# Shaping an antibody against a DUF6922 protein

A tryptophan sits on one helix of the target, a bacterial DUF6922 domain-containing protein, in a site that also holds leucines, arginines and acidic residues. The binder is an antibody Fv, with residues numbered sequentially along each chain. Every structure and outcome here comes from a predictive model, and none has been tested experimentally.

Target: MKVMKFRQSLFWDADPKKIDPQKNAQYIIERVADFGHDDEVRWVWNFYDKPLLKRIIEKSRCLRAETKNLWTALLME

Starting binder: VH: EVQLVESGGGLVQPGGSLRLSCAASGFTSSNYFIHWVRQSPGKGLEWVARIVLGNGNTRYADSVKGRFTISADTSKNTAYLQMNSLRAEDTAIYYCSRSRIILPIGFDYWGQGTLVTVSS VL: DIQMTQSPILLSASVGDRVTITCRASQDIENNLAWYQQRTNGSPRLLIYSASNLYSGVPSRFSGSRSGTDFTLTISSLQPEDEADYYCQQQYSSSYTFGAGTKVEIK

Co-folded model of the target and the binder:
């Protein structure tokens, strides 16, 4: 599966060249869930396994409430 | 039965404002985007904006950013398109439609459309 | 922005003919392409999604295919009710760009 291009405007507080999908999964998932474009959301959905997504969404202290509600509903299907 | 019904179209002068409604029924899943798509003789079909009902997550075409606002009333299962600073090139039939958020399976239901005419 | 170049603009054919409409994406969009039919005074109707999957309720004479960034809608045996405008749409990016359309007329 292709690695998503890490937009500076989405990851404004990091060097996009240093973002690693495996090491930085939580950072990527949280940023895309709150602010991602539709294709970035689909990439996150397909790239990471669902148990990991569930854990990160449920434990996150920085996600907007509406984001948690959306992702919780999506993941319960 | 899935239905999408647009309303609120009409004649408006350049610089004016208009609010469109898209009443959705037959589905309540948060798994769908509601889209606005417009159609004009000069530009054909053009995607305008989309929202997730109940969540408020929005996206806009560059041609309407700063002028149009998409919003929703979850209790009425209705999306709205507030159109400000209208221009002649905004003249079109405006459709609402839906698509799945996670699966790109196309826009499977469309409303009948509502006509917006921007003319002096 | 992903541009979708659709051809021909106008296609005139007889009942029973095999017709082919093409759509080219300005970049790789994988299989993220949909085809729509719009009859006179009607709303768009989804025919094909994910480049080649027939939407539920659409007659089997419609099919879609992909070769790289080139996408094709085929009607294997044109029927009178197929007289309509046809549009492709990319679903790869958040811009959801449509092709300019192809009008199919019955001779």
């Amino acid at each position: 599966m292709k690695v998503m291009k890490f937009r500076q405007s989405l990851f404004w507080d990091a060097d996009p060249k240093k973002i690693d999908p495996q090491k930085n999964a939580q950072y990527i998932i949280e940023r895309v869930a709150d602010f991602g474009h539709d294709d970035e959301v689909r990439w996150v959905w397909n790239f990471y396994d669902k148990p990991l997504l569930k854990r990160i969404i449920e434990k996150s202290r920085c996600l907007r409430a509406e984001t948690k509600n959306l992702w919780t509903a999506l993941l319960m299907e | 039965e899935v239905q999408l019904v647009e309303s609120g179209g009409g004649l408006v002068q350049p610089g004016g404002s208009l609010r469109l409604s898209c009443a959705a029924s037959g589905f309540t899943s948060s798994n769908y985007f509601i889209h606005w798509v417009r159609q004009s003789p000069g530009k054909g079909l053009e995607w305008v904006a989309r929202i997730v009902l109940g969540n408020g997550n929005t996206r806009y075409a560059d041609s309407v950013k700063g002028r149009f606002t998409i919003s929703a009333d979850t209790s009425k299962n209705t999306a709205y398109l507030q159109m400000n600073s209208l221009r002649a090139e905004d003249t079109a039939i405006y459709y609402c439609s839906r698509s799945r958020i996670i699966l790109p399976i196309g826009f499977d239901y469309w409303g009948q459309g509502t006509l917006v005419t921007v003319s002096s | 922005d992903i541009q979708m170049t659709q051809s021909p603009i106008l296609l005139s054919a007889s009942v029973g003919d095999r017709v082919t409409i093409t759509c080219r994406a300005s970049q790789d969009i994988e299989n993220n392409l949909a085809w729509y039919q719009q009859r006179t005074n009607g709303s768009p109707r989804l025919l094909i999604y994910s480049a080649s999957n027939l939407y539920s309720g659409v007659p089997s004479r419609f099919s879609g295919s992909r070769s790289g960034t080139d996408f094709t809608l085929t009607i294997s045996s044109l029927q009178p009710e197929d007289e309509a405008d046809y549009y492709c749409q990319q679903q790869y990016s958040s811009s959801y760009t449509f092709g300019a359309g192809t009008k199919v007329e019955i001779k």

Binder residues are marked heavy or light. Each design is compared with the baseline, the best design so far, which is initially the starting binder.

## Around CDR-H2

Is heavy Asn55→Ile worth making? The model cannot place the starting binder reliably, so this CDR-H2 asparagine has no known partners.

Result: Probably not; binding is predicted to fall. The placement stays uncertain, leaving no contacts to explain the drop.

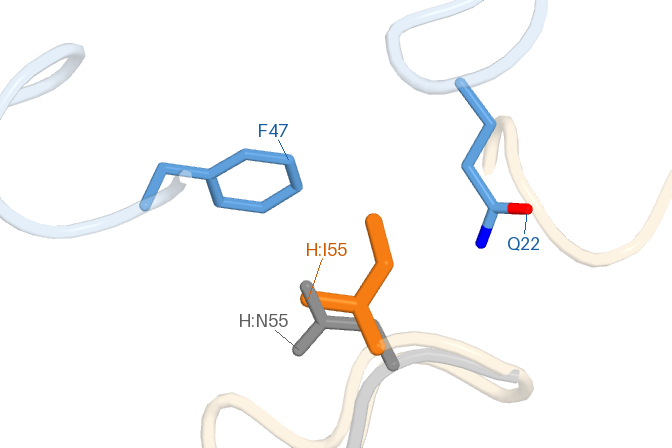
Heavy Asn55→Ile near target Gln22 and Phe47, with the old binder laid onto the new pose, the old side chain gray, the new orange and target residues blue. Dashes in these pictures mark polar contacts in a single prediction; the text goes by what most predictions agree on, which may be fewer bonds.

Is heavy Arg50→Tyr + light Gln91→Glu tolerated without loss of affinity? These CDR-H2 and CDR-L3 residues likewise have no established contacts.

Result: Yes, and predicted affinity rises greatly. A defined complex emerges, with heavy Tyr50 resting against target Asp38 and hydrogen-bonding to its side chain and backbone. Light Glu91 grazes target Arg42. Tyrosine's ring and hydroxyl plausibly suit the aspartate, but the swaps share the credit, and both enter the baseline.

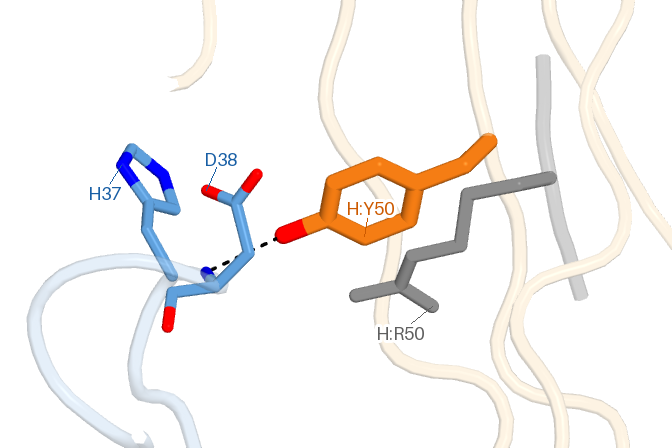
Heavy Arg50→Tyr with target His37 and Asp38.

## CDR-H3 and the surrounding loops

Does heavy Asn31→Asp + Ile102→Arg affect binding? Asn31, in CDR-H1, brushes target Leu70, Ala73 and Glu77. Ile102, in CDR-H3, lies against target Trp45 and Leu74.

Result: It seems to: predicted binding weakens sharply, and the complex becomes uncertain. Arginine probably suits the hydrophobic patch poorly, while aspartate may repel target Glu77. Either could be responsible.

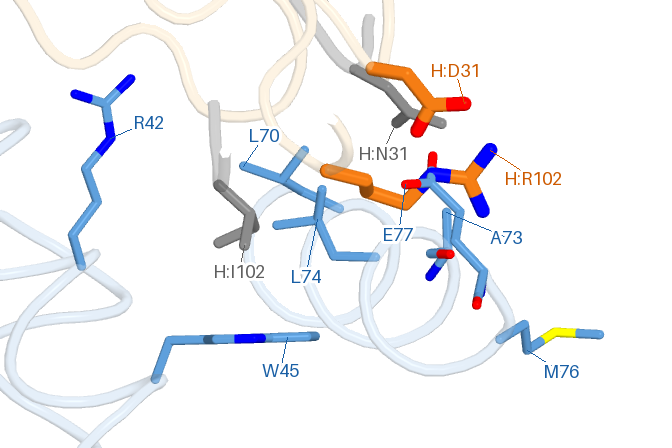
Heavy Asn31→Asp + Ile102→Arg laid onto the earlier pose, near target Trp45, Leu74 and Glu77.

Does heavy Ile102→Phe alone push affinity up or down? The isoleucine again starts against target Trp45 and Leu74.

Result: Up, the model predicts, and Phe102 joins the baseline. The ring keeps those partners and reaches target Val41 and Trp71, probably covering the hydrophobic patch more fully. Heavy Pro104 and the light Tyr92 backbone now engage target Arg42, although some CDR-H2 contacts go, including heavy Arg59's salt bridge to target Asp38.

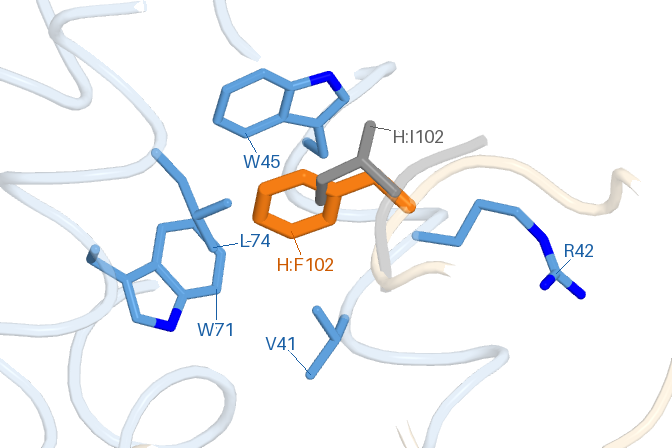
Heavy Ile102→Phe with target Val41, Trp45, Trp71 and Leu74.

Is light Tyr96→Ser likely to make the binder stickier? This CDR-L3 tyrosine leans on target Asp38 and hydrogen-bonds to it.

Result: No, it is predicted to be far less sticky, with no reliable placement. Serine keeps a hydroxyl but presumably lacks the reach and ring surface needed to hold the aspartate.

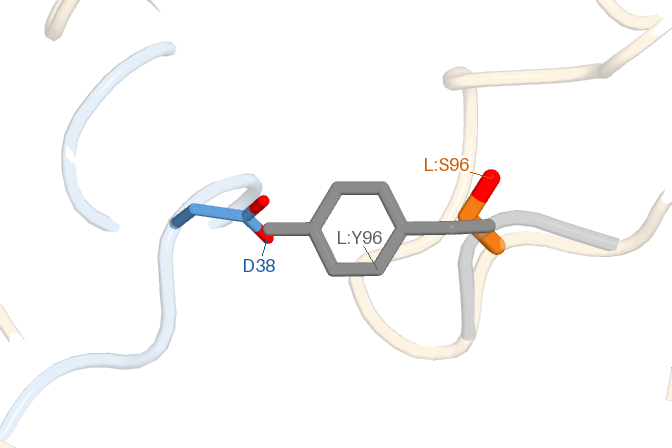
Light Tyr96→Ser with target Asp38.

Is heavy Ser30→Tyr + Asn55→Tyr worthwhile? Ser30, in CDR-H1, only skims target Leu70. Asn55 nestles against target Glu66 and Leu70, hydrogen-bonds to Thr67, and bonds through its backbone to Arg64.

Result: Probably not; binding is predicted to fall steeply. The model no longer settles on a complex. The rings may crowd this helix, though their separate effects are unknown.

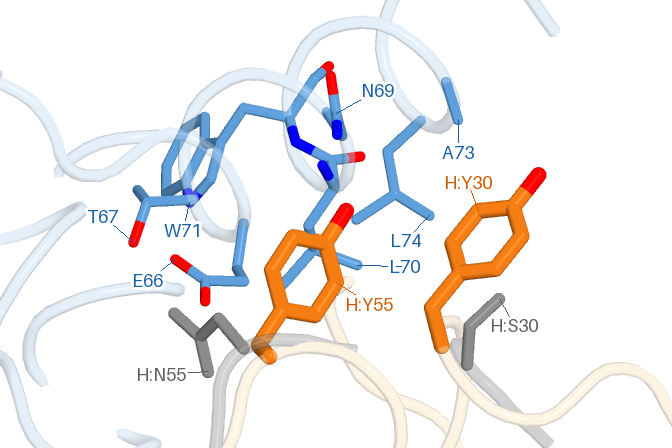
Heavy Ser30→Tyr + Asn55→Tyr laid onto the earlier pose, near target Glu66, Thr67 and Leu70.

Can the binder take heavy Leu103→Ser without losing affinity? This CDR-H3 leucine has no consistent contact with the target.

Result: No, predicted affinity falls. Serine makes only glancing contact with target Arg42, which does not explain the loss. Leucine may help support the loop's shape.

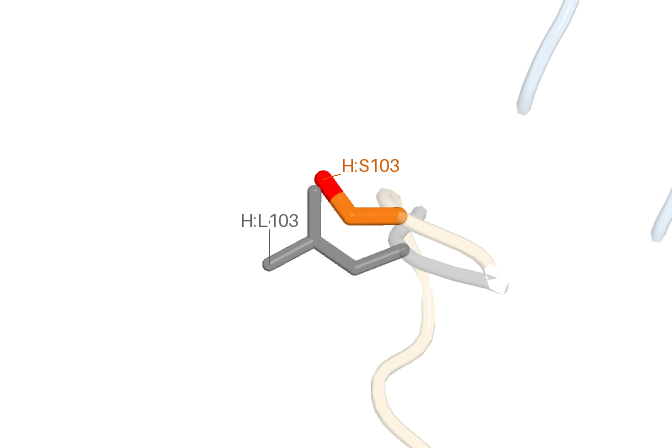
Heavy Leu103→Ser, with no target residue close enough to be drawn.

Does heavy Tyr50→Arg + Phe102→Leu change how the binder binds? Tyr50 rests on target Asp38 and bonds to its backbone, while Phe102 covers target Val41, Trp45, Trp71 and Leu74.

Result: Apparently so: modelled binding is much weaker, and the placement is unreliable. Removing rings from both patches probably costs packing, but the swaps cannot be weighed separately here.

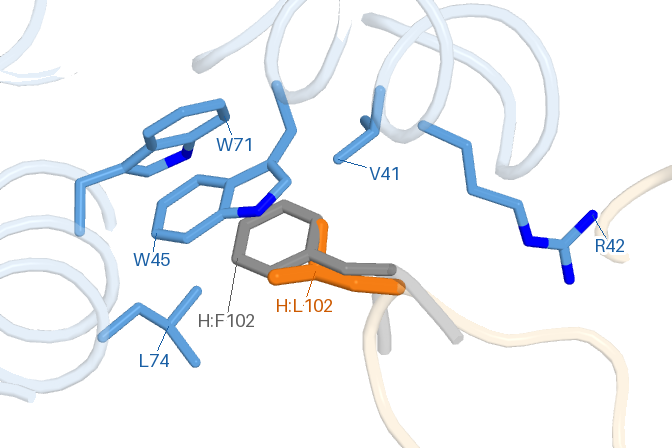
Heavy Phe102→Leu with target Val41, Trp45, Trp71 and Leu74.

Which way does heavy Phe102→Ser + light Glu91→Gly move affinity? Phe102 occupies the target's Trp45 patch, and the Glu91 backbone hydrogen-bonds to target Arg42.

Result: Down, by a large predicted margin, with no dependable complex. Serine offers little hydrophobic surface. Glycine could keep a backbone bond, but it removes a negative charge and may loosen CDR-L3.

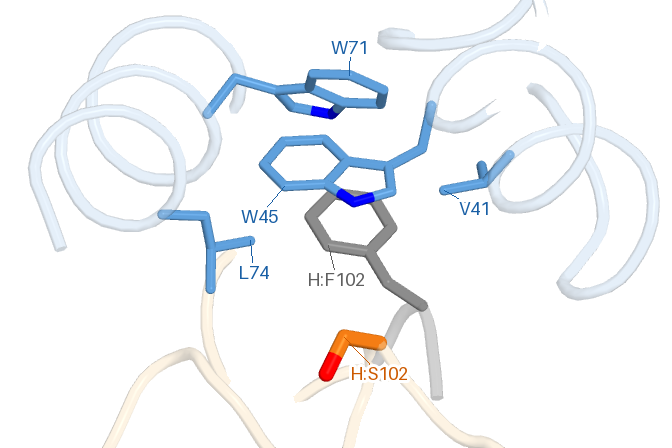
Heavy Phe102→Ser laid onto the earlier pose, with target Val41, Trp45, Trp71 and Leu74.

Would heavy Phe102→Leu + Pro104→Glu make the binder stickier? Phe102 spans the target patch from Val41 to Leu74, and Pro104 sits against target Arg42.

Result: No, it is expected to be less sticky. Heavy Leu102 contacts target Val41, Arg42, Trp45 and Leu74 but misses Trp71, and heavy Glu104 forms a salt bridge with Arg42. That charge pair may not repay the loss of the aromatic ring and proline's rigidity.

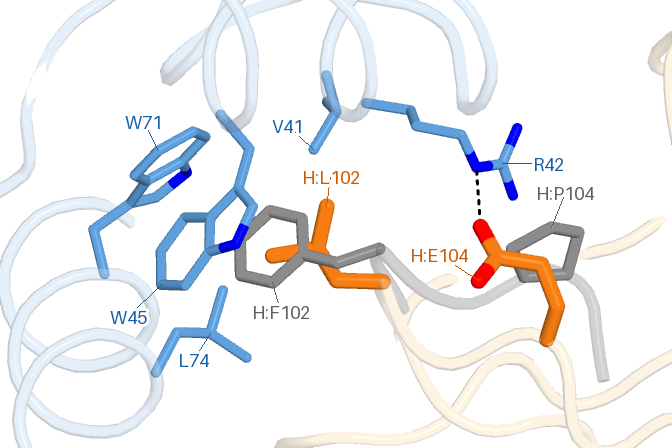
Heavy Phe102→Leu + Pro104→Glu with target Arg42, Trp45, Trp71 and Leu74.

## The light-chain side

Is there a case for light Tyr92→Thr + Ser93→Arg? In CDR-L3, the Tyr92 backbone bonds to target Arg42, and Ser93 grazes target Asp39.

Result: Probably not; a large drop in binding is predicted. Both new residues merely brush Asp39, with no salt bridge. The backbone bond disappears, as does heavy Pro104's contact with Arg42, suggesting that the fit around this target arginine is disturbed.

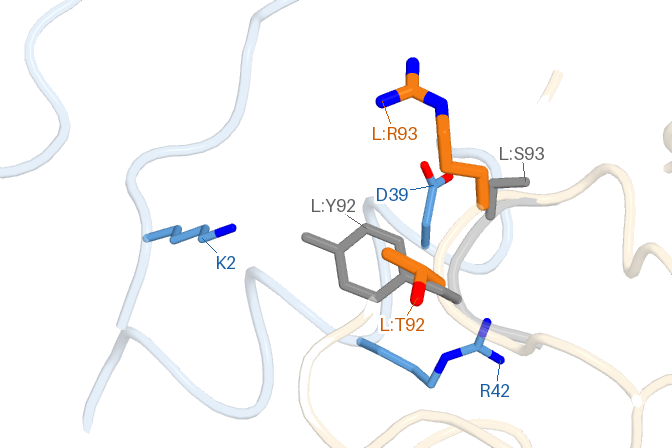
Light Tyr92→Thr + Ser93→Arg with target Lys2, Asp39 and Arg42.

Does affinity survive heavy Phe102→Val + light Glu30→Asp + light Glu91→Gln? Phe102 covers the target's hydrophobic patch, Glu30 in CDR-L1 has no lasting target contact, and the Glu91 backbone bonds to target Arg42.

Result: Not fully; predicted affinity declines. Heavy Val102 reaches only target Trp45, and light Asp30 stays clear of the target. Light Gln91 just skims Arg42, which also loses heavy Pro104 and light Tyr92 as partners. Reduced packing or the missing charge could be the cause.

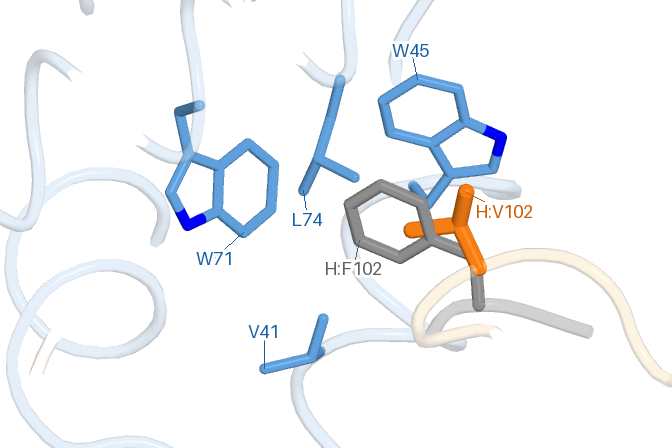
Heavy Phe102→Val with target Val41, Trp45, Trp71 and Leu74.

Does heavy Phe102→Val + light Glu30→Asp + light Ser95→Pro affect binding? Of the old residues, only Phe102 steadily touches the target, around Trp45.

Result: It seems to: predicted binding improves, and all three swaps enter the baseline. Heavy Val102 again meets only Trp45, and neither new light-chain residue makes steady contact. Elsewhere, heavy Tyr50 regains its bond to the target Asp38 side chain, heavy Arg59 its salt bridge there, and heavy Asn55 its bond to the target Ala33 backbone. Light Ser94 loses bonds to the target backbone.

Proline may brace CDR-L3. However, this design also differs from the previous one in keeping light Glu91, so proline cannot take sole credit.

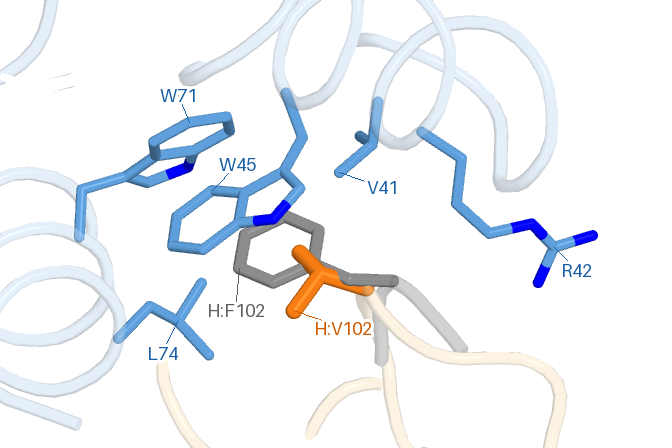
Heavy Phe102→Val with target Val41, Arg42, Trp45 and Leu74.

## Where CDR-H2 meets CDR-L3

Does heavy Tyr50→Arg + light Ser94→Thr raise or lower affinity? Both old residues hydrogen-bond to target Asp38, and Tyr50 also presses against it.

Result: It lowers predicted affinity greatly. Heavy Arg50 forms a salt bridge with Asp38, but light Thr94 scarcely reaches it, and heavy Asn55 loses its bonds to target Ala33 and Arg64. Charge pairing seems a poor substitute for the earlier close fit, though either swap may contribute.

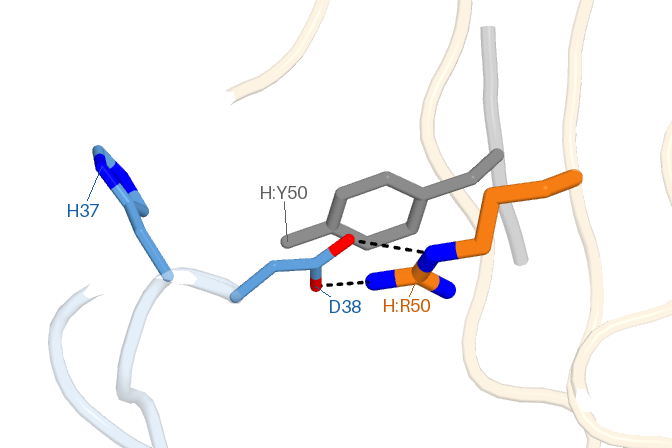
Heavy Tyr50→Arg with target His37 and Asp38.

Is heavy Asn55→Ser + heavy Asn57→Leu + light Tyr92→Asn likely to tighten the binder's grip? Asn55 bonds to target Ala33, Arg64 and Thr67 while lying against Glu66 and Leu70. Asn57 bonds to target Arg64 and the Asp34 backbone. Tyr92 brushes target Asp39 and Arg42.

Result: No, a looser grip is predicted. Heavy Ser55 keeps only the backbone bond to Arg64, heavy Leu57 rests on Asp34 without bonding, and light Asn92 grazes Asp39. Losing the heavy-chain amides probably leaves this polar surface less well satisfied.

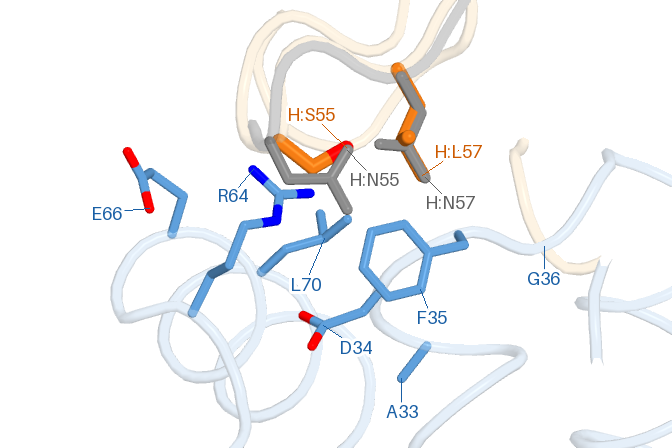
Heavy Asn55→Ser + Asn57→Leu with target Ala33, Asp34, Arg64 and Glu66.

Is heavy Asn55→Ala + light Ser94→Phe worth trying? Asn55 links target Ala33, Arg64 and Thr67, while Ser94 bonds to target Asp38 through both backbone and side chain.

Result: Probably not; binding is predicted to fall sharply, and the model cannot place the binder reliably. Neither new side chain can form those hydrogen bonds, and phenylalanine may also crowd the aspartate.

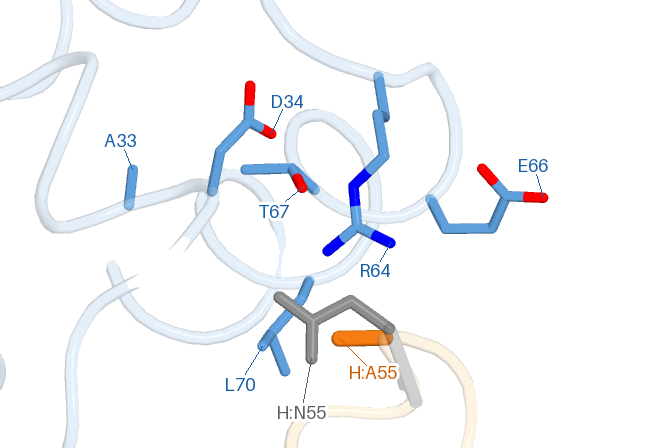
Heavy Asn55→Ala with target Ala33, Arg64, Thr67 and Leu70.

## The whole interface

The best design carries heavy Arg50→Tyr + Ile102→Val and light Glu30→Asp + Gln91→Glu + Ser95→Pro. Its interface is modelled with confidence, and its predicted binding far exceeds that of the starting binder.

Final binder: VH: EVQLVESGGGLVQPGGSLRLSCAASGFTSSNYFIHWVRQSPGKGLEWVAYIVLGNGNTRYADSVKGRFTISADTSKNTAYLQMNSLRAEDTAIYYCSRSRIVLPIGFDYWGQGTLVTVSS VL: DIQMTQSPILLSASVGDRVTITCRASQDIDNNLAWYQQRTNGSPRLLIYSASNLYSGVPSRFSGSRSGTDFTLTISSLQPEDEADYYCQQEYSSPYTFGAGTKVEIK

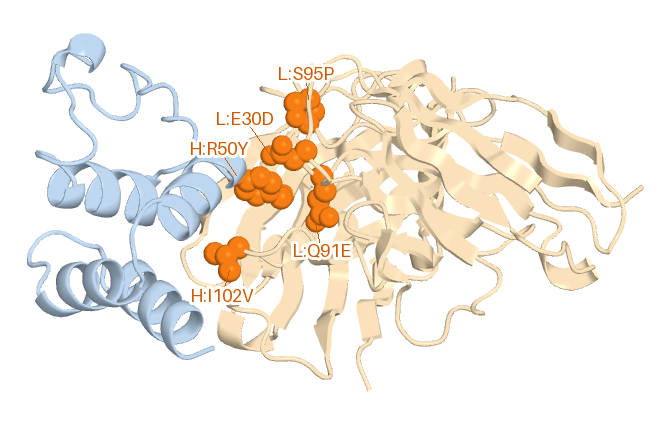
The final complex, with the target pale blue, the binder pale orange and side chains that differ from the start as orange spheres.

The predictions favor surrounding target Asp38 with tyrosines at heavy 50 and light 96 and a small hydroxyl at light 94, with heavy Arg59 supplying the salt bridge. Target Trp45 calls for a hydrophobic residue at heavy 102: phenylalanine improves on isoleucine, and valine serves in the final combination.

They also favor asparagines at heavy 55 and 57 for the polar surface around target Ala33, Asp34, Arg64 and Thr67. Heavy Pro104 and light Glu91 meet target Arg42, while heavy Asn31 and Arg100 engage target Glu77. Heavy Leu103 is worth keeping despite its lack of steady contact.

Though the evidence comes mostly from combined swaps, the predictions argue against polar or charged residues at heavy 102, bulky rings at heavy 55 or light 94, and trading a close fit for a new salt bridge.